# A nanobody at the surface of a DUF6970 protein

The starting design is a 125-residue nanobody that lays all three of its binding loops, the CDRs, against a DUF6970 domain-containing protein from Bacteroidota. Every structure and binding outcome here is computed, not measured.

Target sequence: MKRYIILIIGLSIVYISSCQKLNIEKGTPKCITSLIKDFDNSQNCMDSVNVKKYSFQGKIVYVFNPGICGADMTSEVVDYNCNSLGFLGGISGNTIINCEDFSHAKFESVTWEKK

Starting nanobody: QVQLVESGGGSVQAGGSLRLSCAASGSISSLHIVGWFRQAPGKEREGVAALLTSIDITYYANSVKGRFTVSLDNAKNTVYLQMNSLKPEDTALYYCAARVPRFGQLFSPSDYDYWGQGTQVTVSA

Numbering is sequential along each chain rather than by an antibody scheme, and all mutations are in the binder.

Target F87, on a strand, gathers binder residues I33, L52, Y59 and L106 around it. In the binder's CDR3, F103 rests against target L35, D38, F39 and F64, while Q105 hydrogen-bonds to target T74. Binder H32 and R102 both engage target E76, and framework residues N62 and K65 hydrogen-bond to the backbone of target I91 and S92.

## Target F87 and its surroundings

Q: I33 in CDR1 leans on target F87. Would I33L be expected to raise or lower binding relative to the start?

A: Raise it, most likely, and by a lot. L33 still touches F87, while binder R102 trades its salt bridge with target E76 for simple packing. Leucine branches farther from the backbone than isoleucine, which may fit the ring better. This mutant becomes the working design.

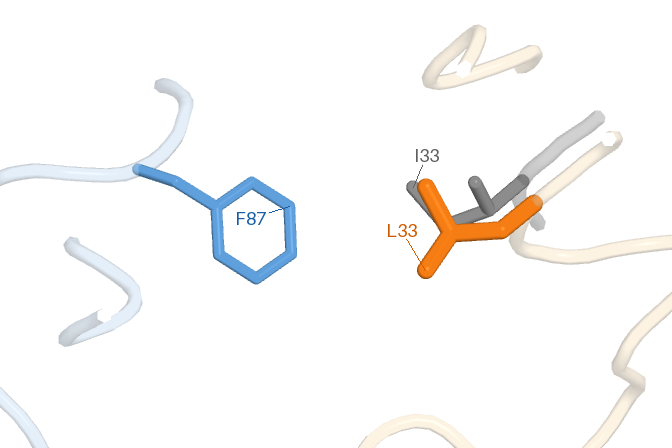
I33L beside target F87, with the old side chain gray, the new one orange and the target residue blue. Only one of the repeated predictions is pictured each time, with dashes for its possible hydrogen bonds; the text counts only contacts that most of the models share.

Q: R99 in CDR3 has no lasting contact with the target. Can the R99L mutant out-bind the working design?

A: Yes, it is predicted to. L99 makes no lasting contact either, but binder Q105 now packs against target T74, and binder R102 stops packing against E76. The benefit may be indirect, through the shape of the loop. R99L is carried forward.

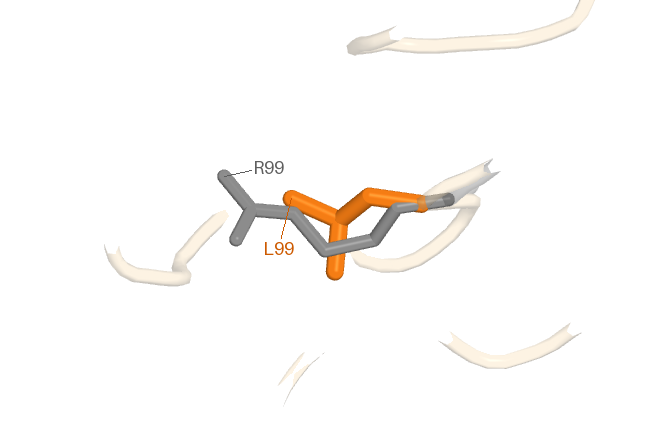
R99L, with no target residue near enough to draw.

Q: I55 in CDR2 touches target L85, and L106 in CDR3 touches target T74 and F87. Could I55L with L106I weaken the interaction?

A: Yes, the pair likely weakens it and is not kept. Both residues retain their partners, but packing is lost between binder L52, R102 and Q105 and target F87, L35 and T74, respectively. Altered branching may unsettle the neighbours, though neither mutation can be singled out.

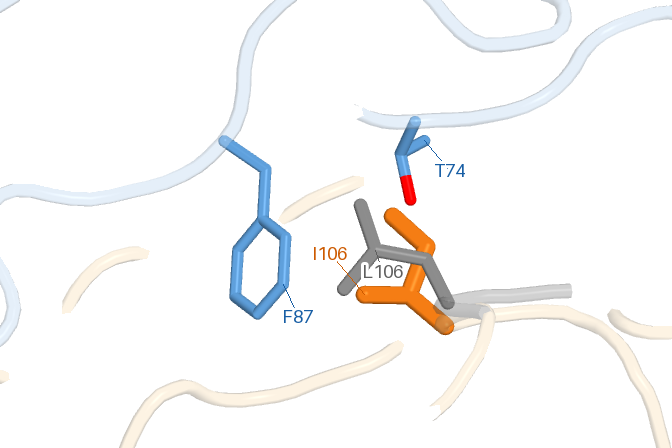
L106I beside target T74 and F87.

Q: F107 in CDR3 rests on target I91. Would dropping F107Y from consideration mean missing a better binder?

A: No, predicted binding declines, so it can go. Y107 touches target G90 as well as I91, and binder A61 and Q105 reach target I91 and P66. However, binder L52 and Q105 lose their packing on target F87 and T74. Accommodating the hydroxyl may cost more than the new contacts return.

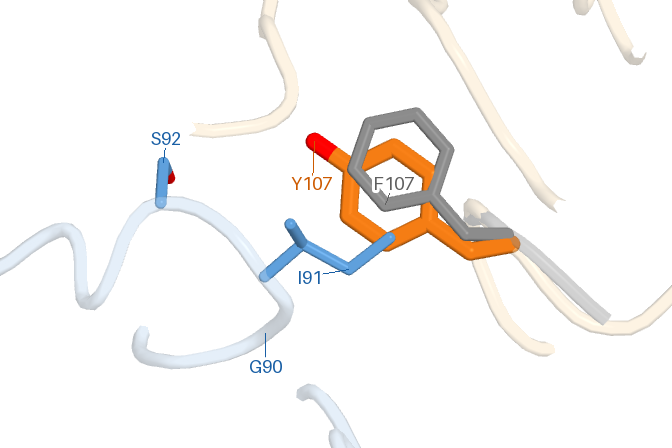
F107Y with target G90, I91 and S92.

Q: L33 lies against target F87, while L99 has no regular target partner. With L33I and L99D together, does the binder become less sticky?

A: Yes, far less sticky in the prediction, so both leucines stay. I33 only grazes F87. Binder H32 loses its hydrogen bond to target E76, and packing on target S84 and T74 diminishes, despite gains at N94 and I91. Undoing I33L probably hurts, and the charged aspartate may add to the damage.

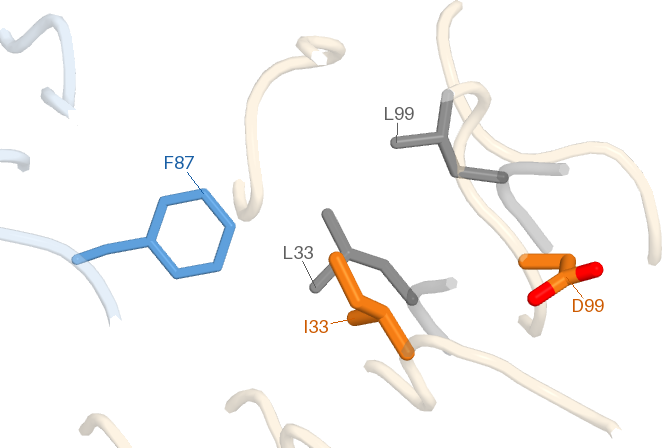
L33I and L99D, shown with target F87.

## Along the target's strands

Q: Q105 packs against target M73 and T74, hydrogen-bonding to both the backbone and side chain of T74. Does Q105R weaken or strengthen the grip?

A: It weakens the modelled grip, and glutamine stays. R105 lies against target P66 and D72 instead. The backbone of binder L106 gains a hydrogen bond to T74, and binder Y59 adds packing on target G86 and N94. These apparently cannot replace the bonds of glutamine, whose amide can both donate and accept.

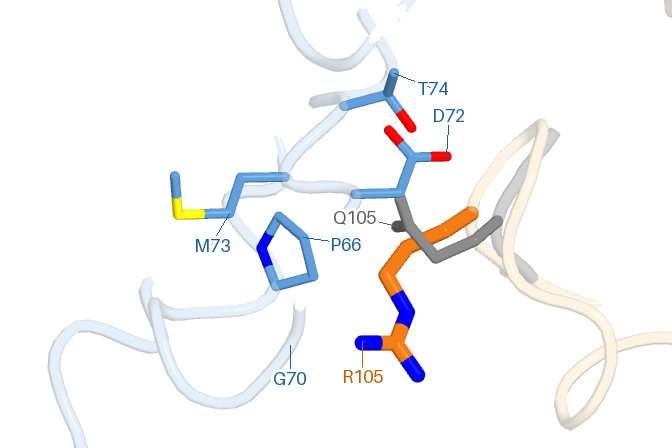
Q105R among target P66, G70, D72, M73 and T74.

Q: Return to I55, which sits on target L85. Should we expect I55T to raise or lower binding?

A: Lower it, most likely, and sharply. T55 gives up L85 and merely brushes target S84, while binder L52 loses target F87. Threonine is probably too small and polar for this hydrophobic contact. The working design is unchanged.

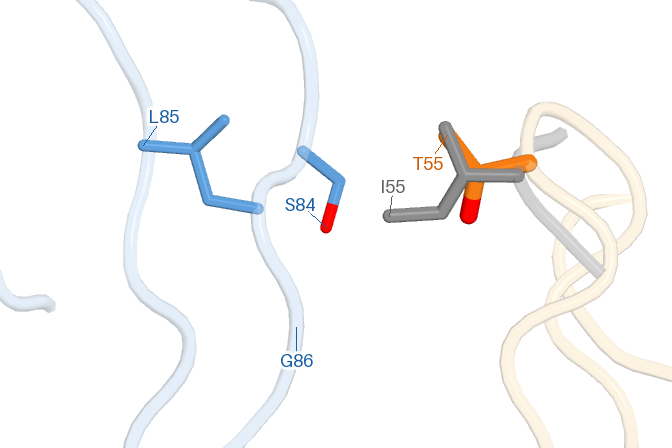
I55T beside target S84, L85 and G86.

Q: S54 in CDR2 grazes target S84, and L106 lies on target T74 and F87. Can a mutant with S54T and L106Q out-bind the working design?

A: No, it is predicted to fall far short and is set aside. No reliable bound arrangement emerges, so there are no new contacts to read. A polar amide may suit the F87 surface poorly, but S54T could share the blame.

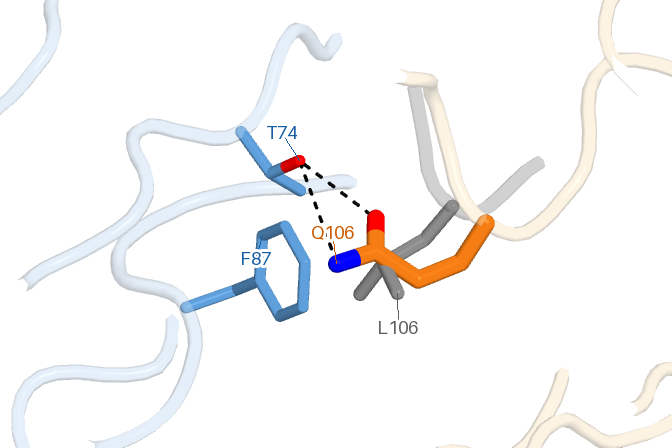
L106Q with target T74 and F87.

Q: Could L106W alone, replacing that same leucine on target T74 and F87, weaken the interaction?

A: Yes, it likely weakens it severely and is not adopted. The nanobody can no longer be placed with confidence. Tryptophan is hydrophobic, so its bulk is the more plausible problem.

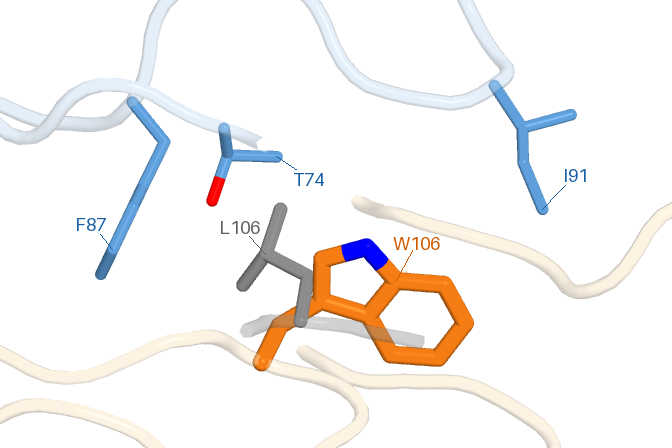
L106W near target T74, F87 and I91.

Q: H32 in CDR1 hydrogen-bonds to target E76. If we pass over H32Y, do we miss a better binder?

A: No, computed binding drops steeply, and histidine stays. Where this mutant sits is uncertain. Tyrosine can also donate a hydrogen bond, but its longer reach may not match the distance to E76.

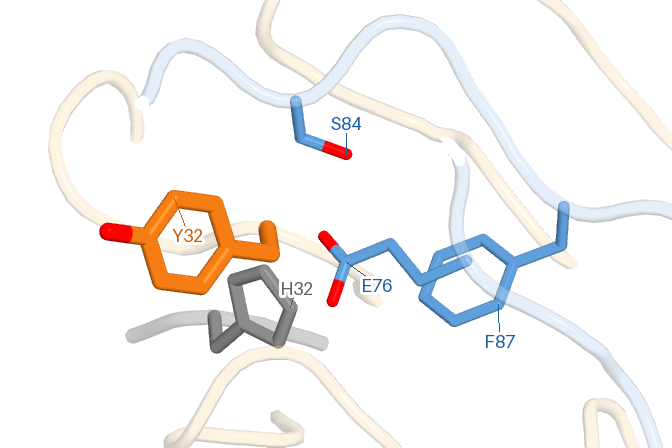
H32Y with target E76, S84 and F87.

Q: Recall that Q105 touches target M73 and hydrogen-bonds to T74. Does Q105W make the binder less sticky?

A: Yes, it is expected to be much less sticky, and it is discarded. No dependable complex emerges. Taken with the arginine result, this suggests that the site favors glutamine's size and bonding pattern over larger side chains.

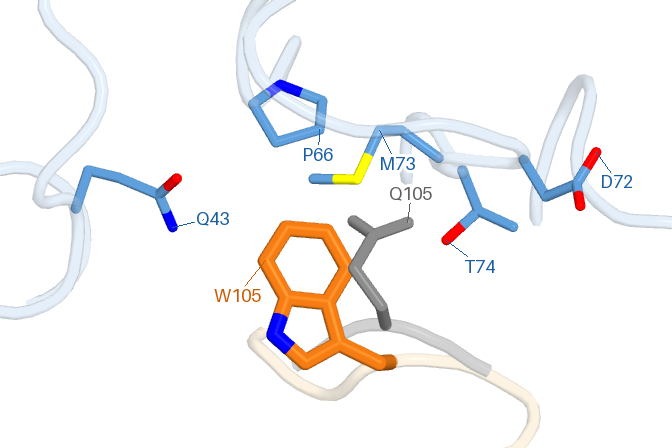
Q105W among target Q43, P66, D72, M73 and T74.

Q: L106K exchanges the leucine on target T74 and F87 for lysine. Does that weaken or strengthen the grip?

A: It greatly weakens the predicted grip and is left behind. Again the binder's placement is unresolved. Burying a charge beside F87 is probably costly, since lysine would have to shed its surrounding water.

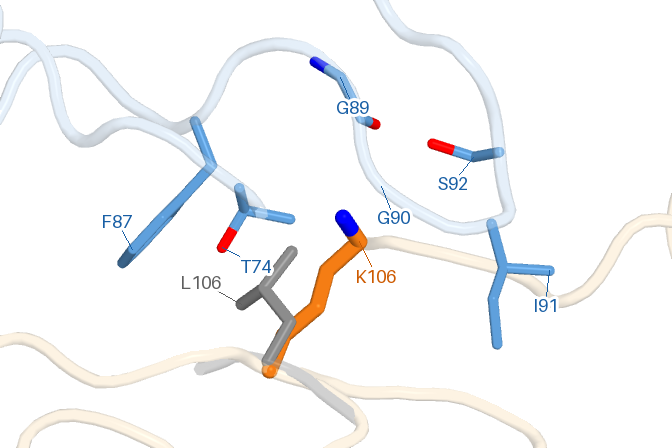
L106K laid onto the earlier design's pose, with target T74, F87, G89, G90, I91 and S92.

## The CDR2 edge and the length of CDR3

Q: S54 makes only glancing contact with target S84. Would S54D be expected to raise or lower binding?

A: Lower it, most likely, by a wide margin, so serine stays. D54 holds no consistent target contact. So small a change in contacts does not explain the loss, though a negative charge may be unwelcome at this edge.

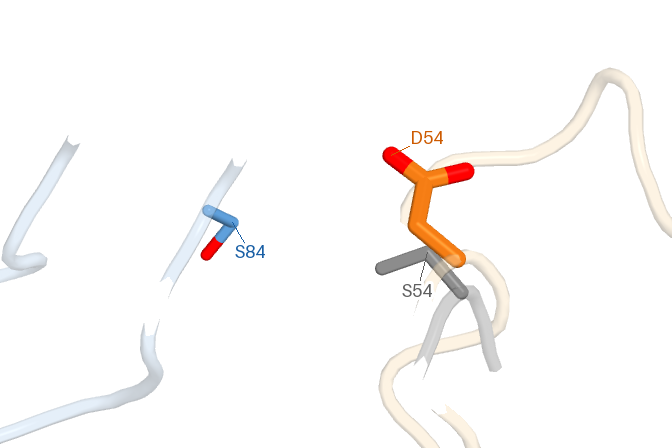
S54D beside target S84.

Q: In the working design, R102 touches target L35, hydrogen-bonds to the backbone of C82 and again shows its salt bridge with E76. L106 rests on target T74 and F87. Can R102K with L106P out-bind that design?

A: Yes, the prediction puts it far ahead. K102 keeps no stable target contact, while P106 retains T74 and F87. Binder Y59 picks up packing on target N94, and binder K65 a hydrogen bond to the backbone of target S92. Proline may stiffen CDR3 in a useful shape while supplying a compact nonpolar surface, but neither mutation is tested alone, so the credit belongs to the pair. Both enter the working design.

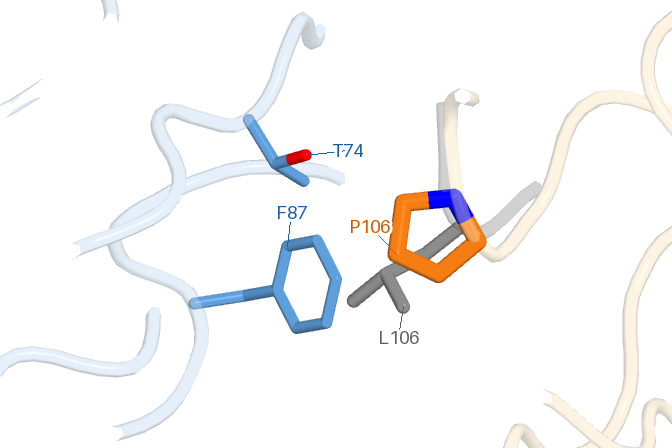
L106P against target T74 and F87.

Q: I55 still touches target L85 in this new background. Could I55T weaken the interaction here?

A: Yes, it likely weakens it greatly once more, and isoleucine stays. T55 only skims target S84. Binder F103 gains contact with target E76, but binder Y59, K65 and F107 lose their contacts with target N94, S92 and I91. The same result in both backgrounds supports the need for a hydrophobic partner for L85.

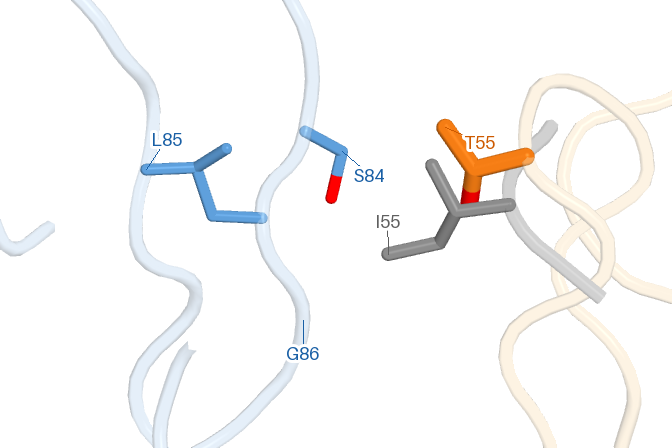
I55T with target S84, L85 and G86.

Q: D56 in CDR2 has no persistent target contact. Would skipping D56G mean missing a better binder?

A: No, predicted binding falls heavily, so it is dropped. G56 has no persistent contact either, yet the nanobody shifts on the target and its L52 leaves target S84. Glycine's flexibility may loosen a loop that aspartate helps to shape.

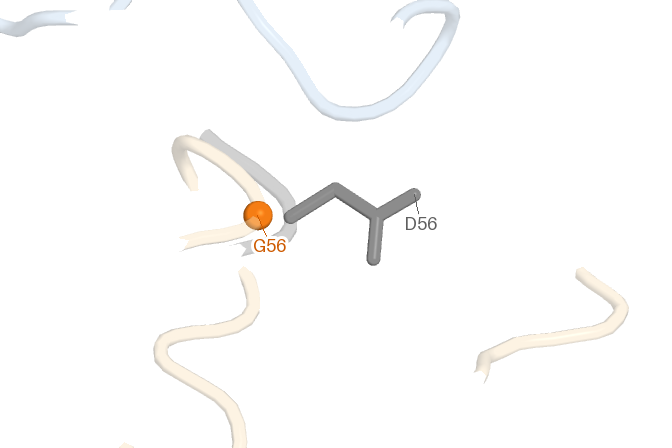
D56G, with the old binder laid onto the new pose and no target residue near enough to draw.

Q: D111 in CDR3 also lacks a regular target partner. With D111S, does the binder become less sticky?

A: Yes, less sticky as modelled, so aspartate remains. S111 finds no partner, although binder K102 now touches target L35, and binder F103 packs against target E76 and hydrogen-bonds to it through its own backbone. These gains do not explain the decline.

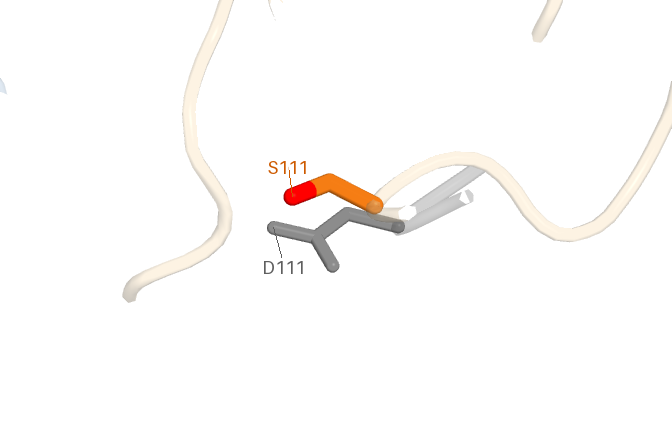
D111S, with no target residue close enough to show.

Q: F103 nestles against target L35, F39 and F64. Does F103Y weaken or strengthen the grip?

A: It weakens the computed grip drastically and is not kept. Y103 holds on to F39 alone. The added hydroxyl probably prevents the ring from settling into this hydrophobic patch.

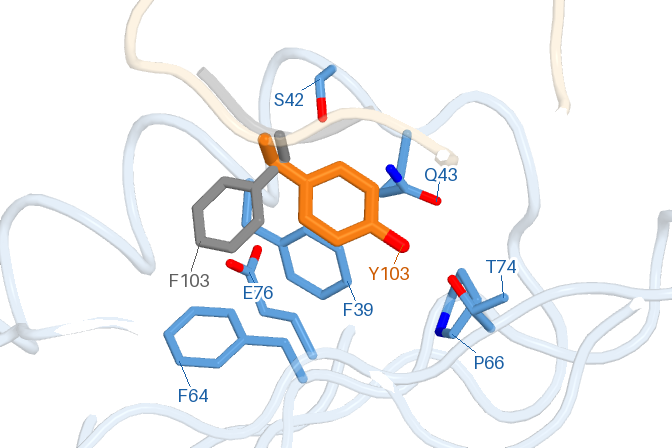
F103Y among target F39, S42, Q43, F64, P66, T74 and E76.

Q: S54 still brushes target S84. Should S54Y raise or lower binding?

A: Lower it, most likely, and by a great deal, so serine is retained. Y54 packs against target N83, a gain that cannot account for the result. With aspartate also faring poorly, this position may prefer something small and uncharged.

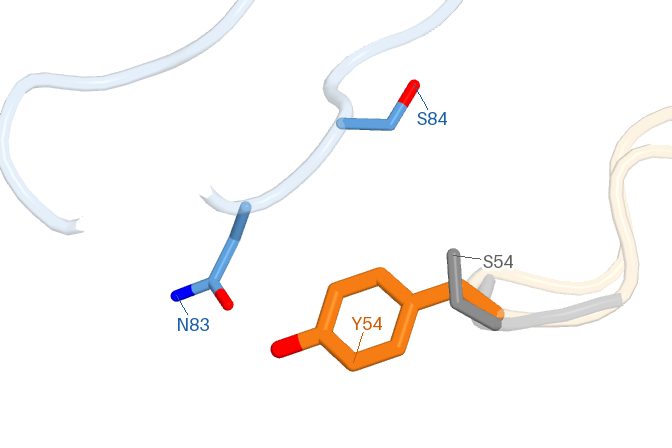
S54Y beside target N83 and S84.

## The whole interface

The best design carries I33L, R99L, R102K and L106P. It is predicted to bind far better than the start, with a confidently modelled interface.

Final nanobody: QVQLVESGGGSVQAGGSLRLSCAASGSISSLHLVGWFRQAPGKEREGVAALLTSIDITYYANSVKGRFTVSLDNAKNTVYLQMNSLKPEDTALYYCAALVPKFGQPFSPSDYDYWGQGTQVTVSA

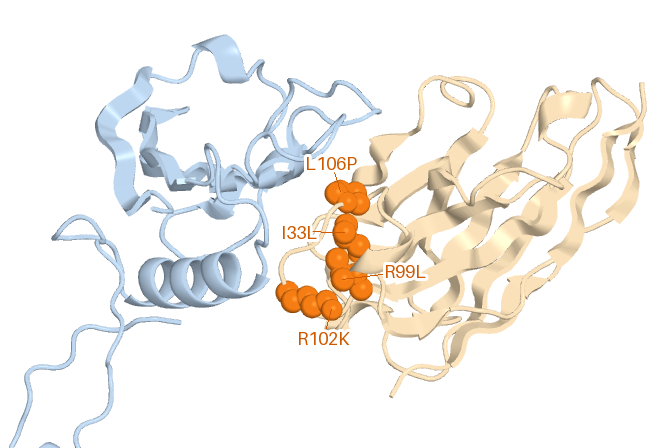
The final complex, with the target pale blue, the binder pale orange and the side chains that differ from the start as orange spheres.

What does this target want from a binder? The predictions favor closely fitted nonpolar side chains: binder L33, L52, Y59 and P106 around target F87, I55 on target L85, F103 against target L35, F39 and F64, and F107 on target I91. Proline at 106 is supported only together with lysine at 102. For hydrogen bonds, they favor H32 facing target E76 and Q105 facing target T74. Binder Y59, N62 and K65 also bond to the target's backbone, though no substitutes are tested there.

The predictions disfavor bulk or positive charge at binder position 106, larger replacements at 32 and 105, threonine at 55, and a hydroxyl on the rings at 103 and 107. They also favor keeping binder S54, D56, L99 and D111, which seem to matter despite making little or no contact with the target.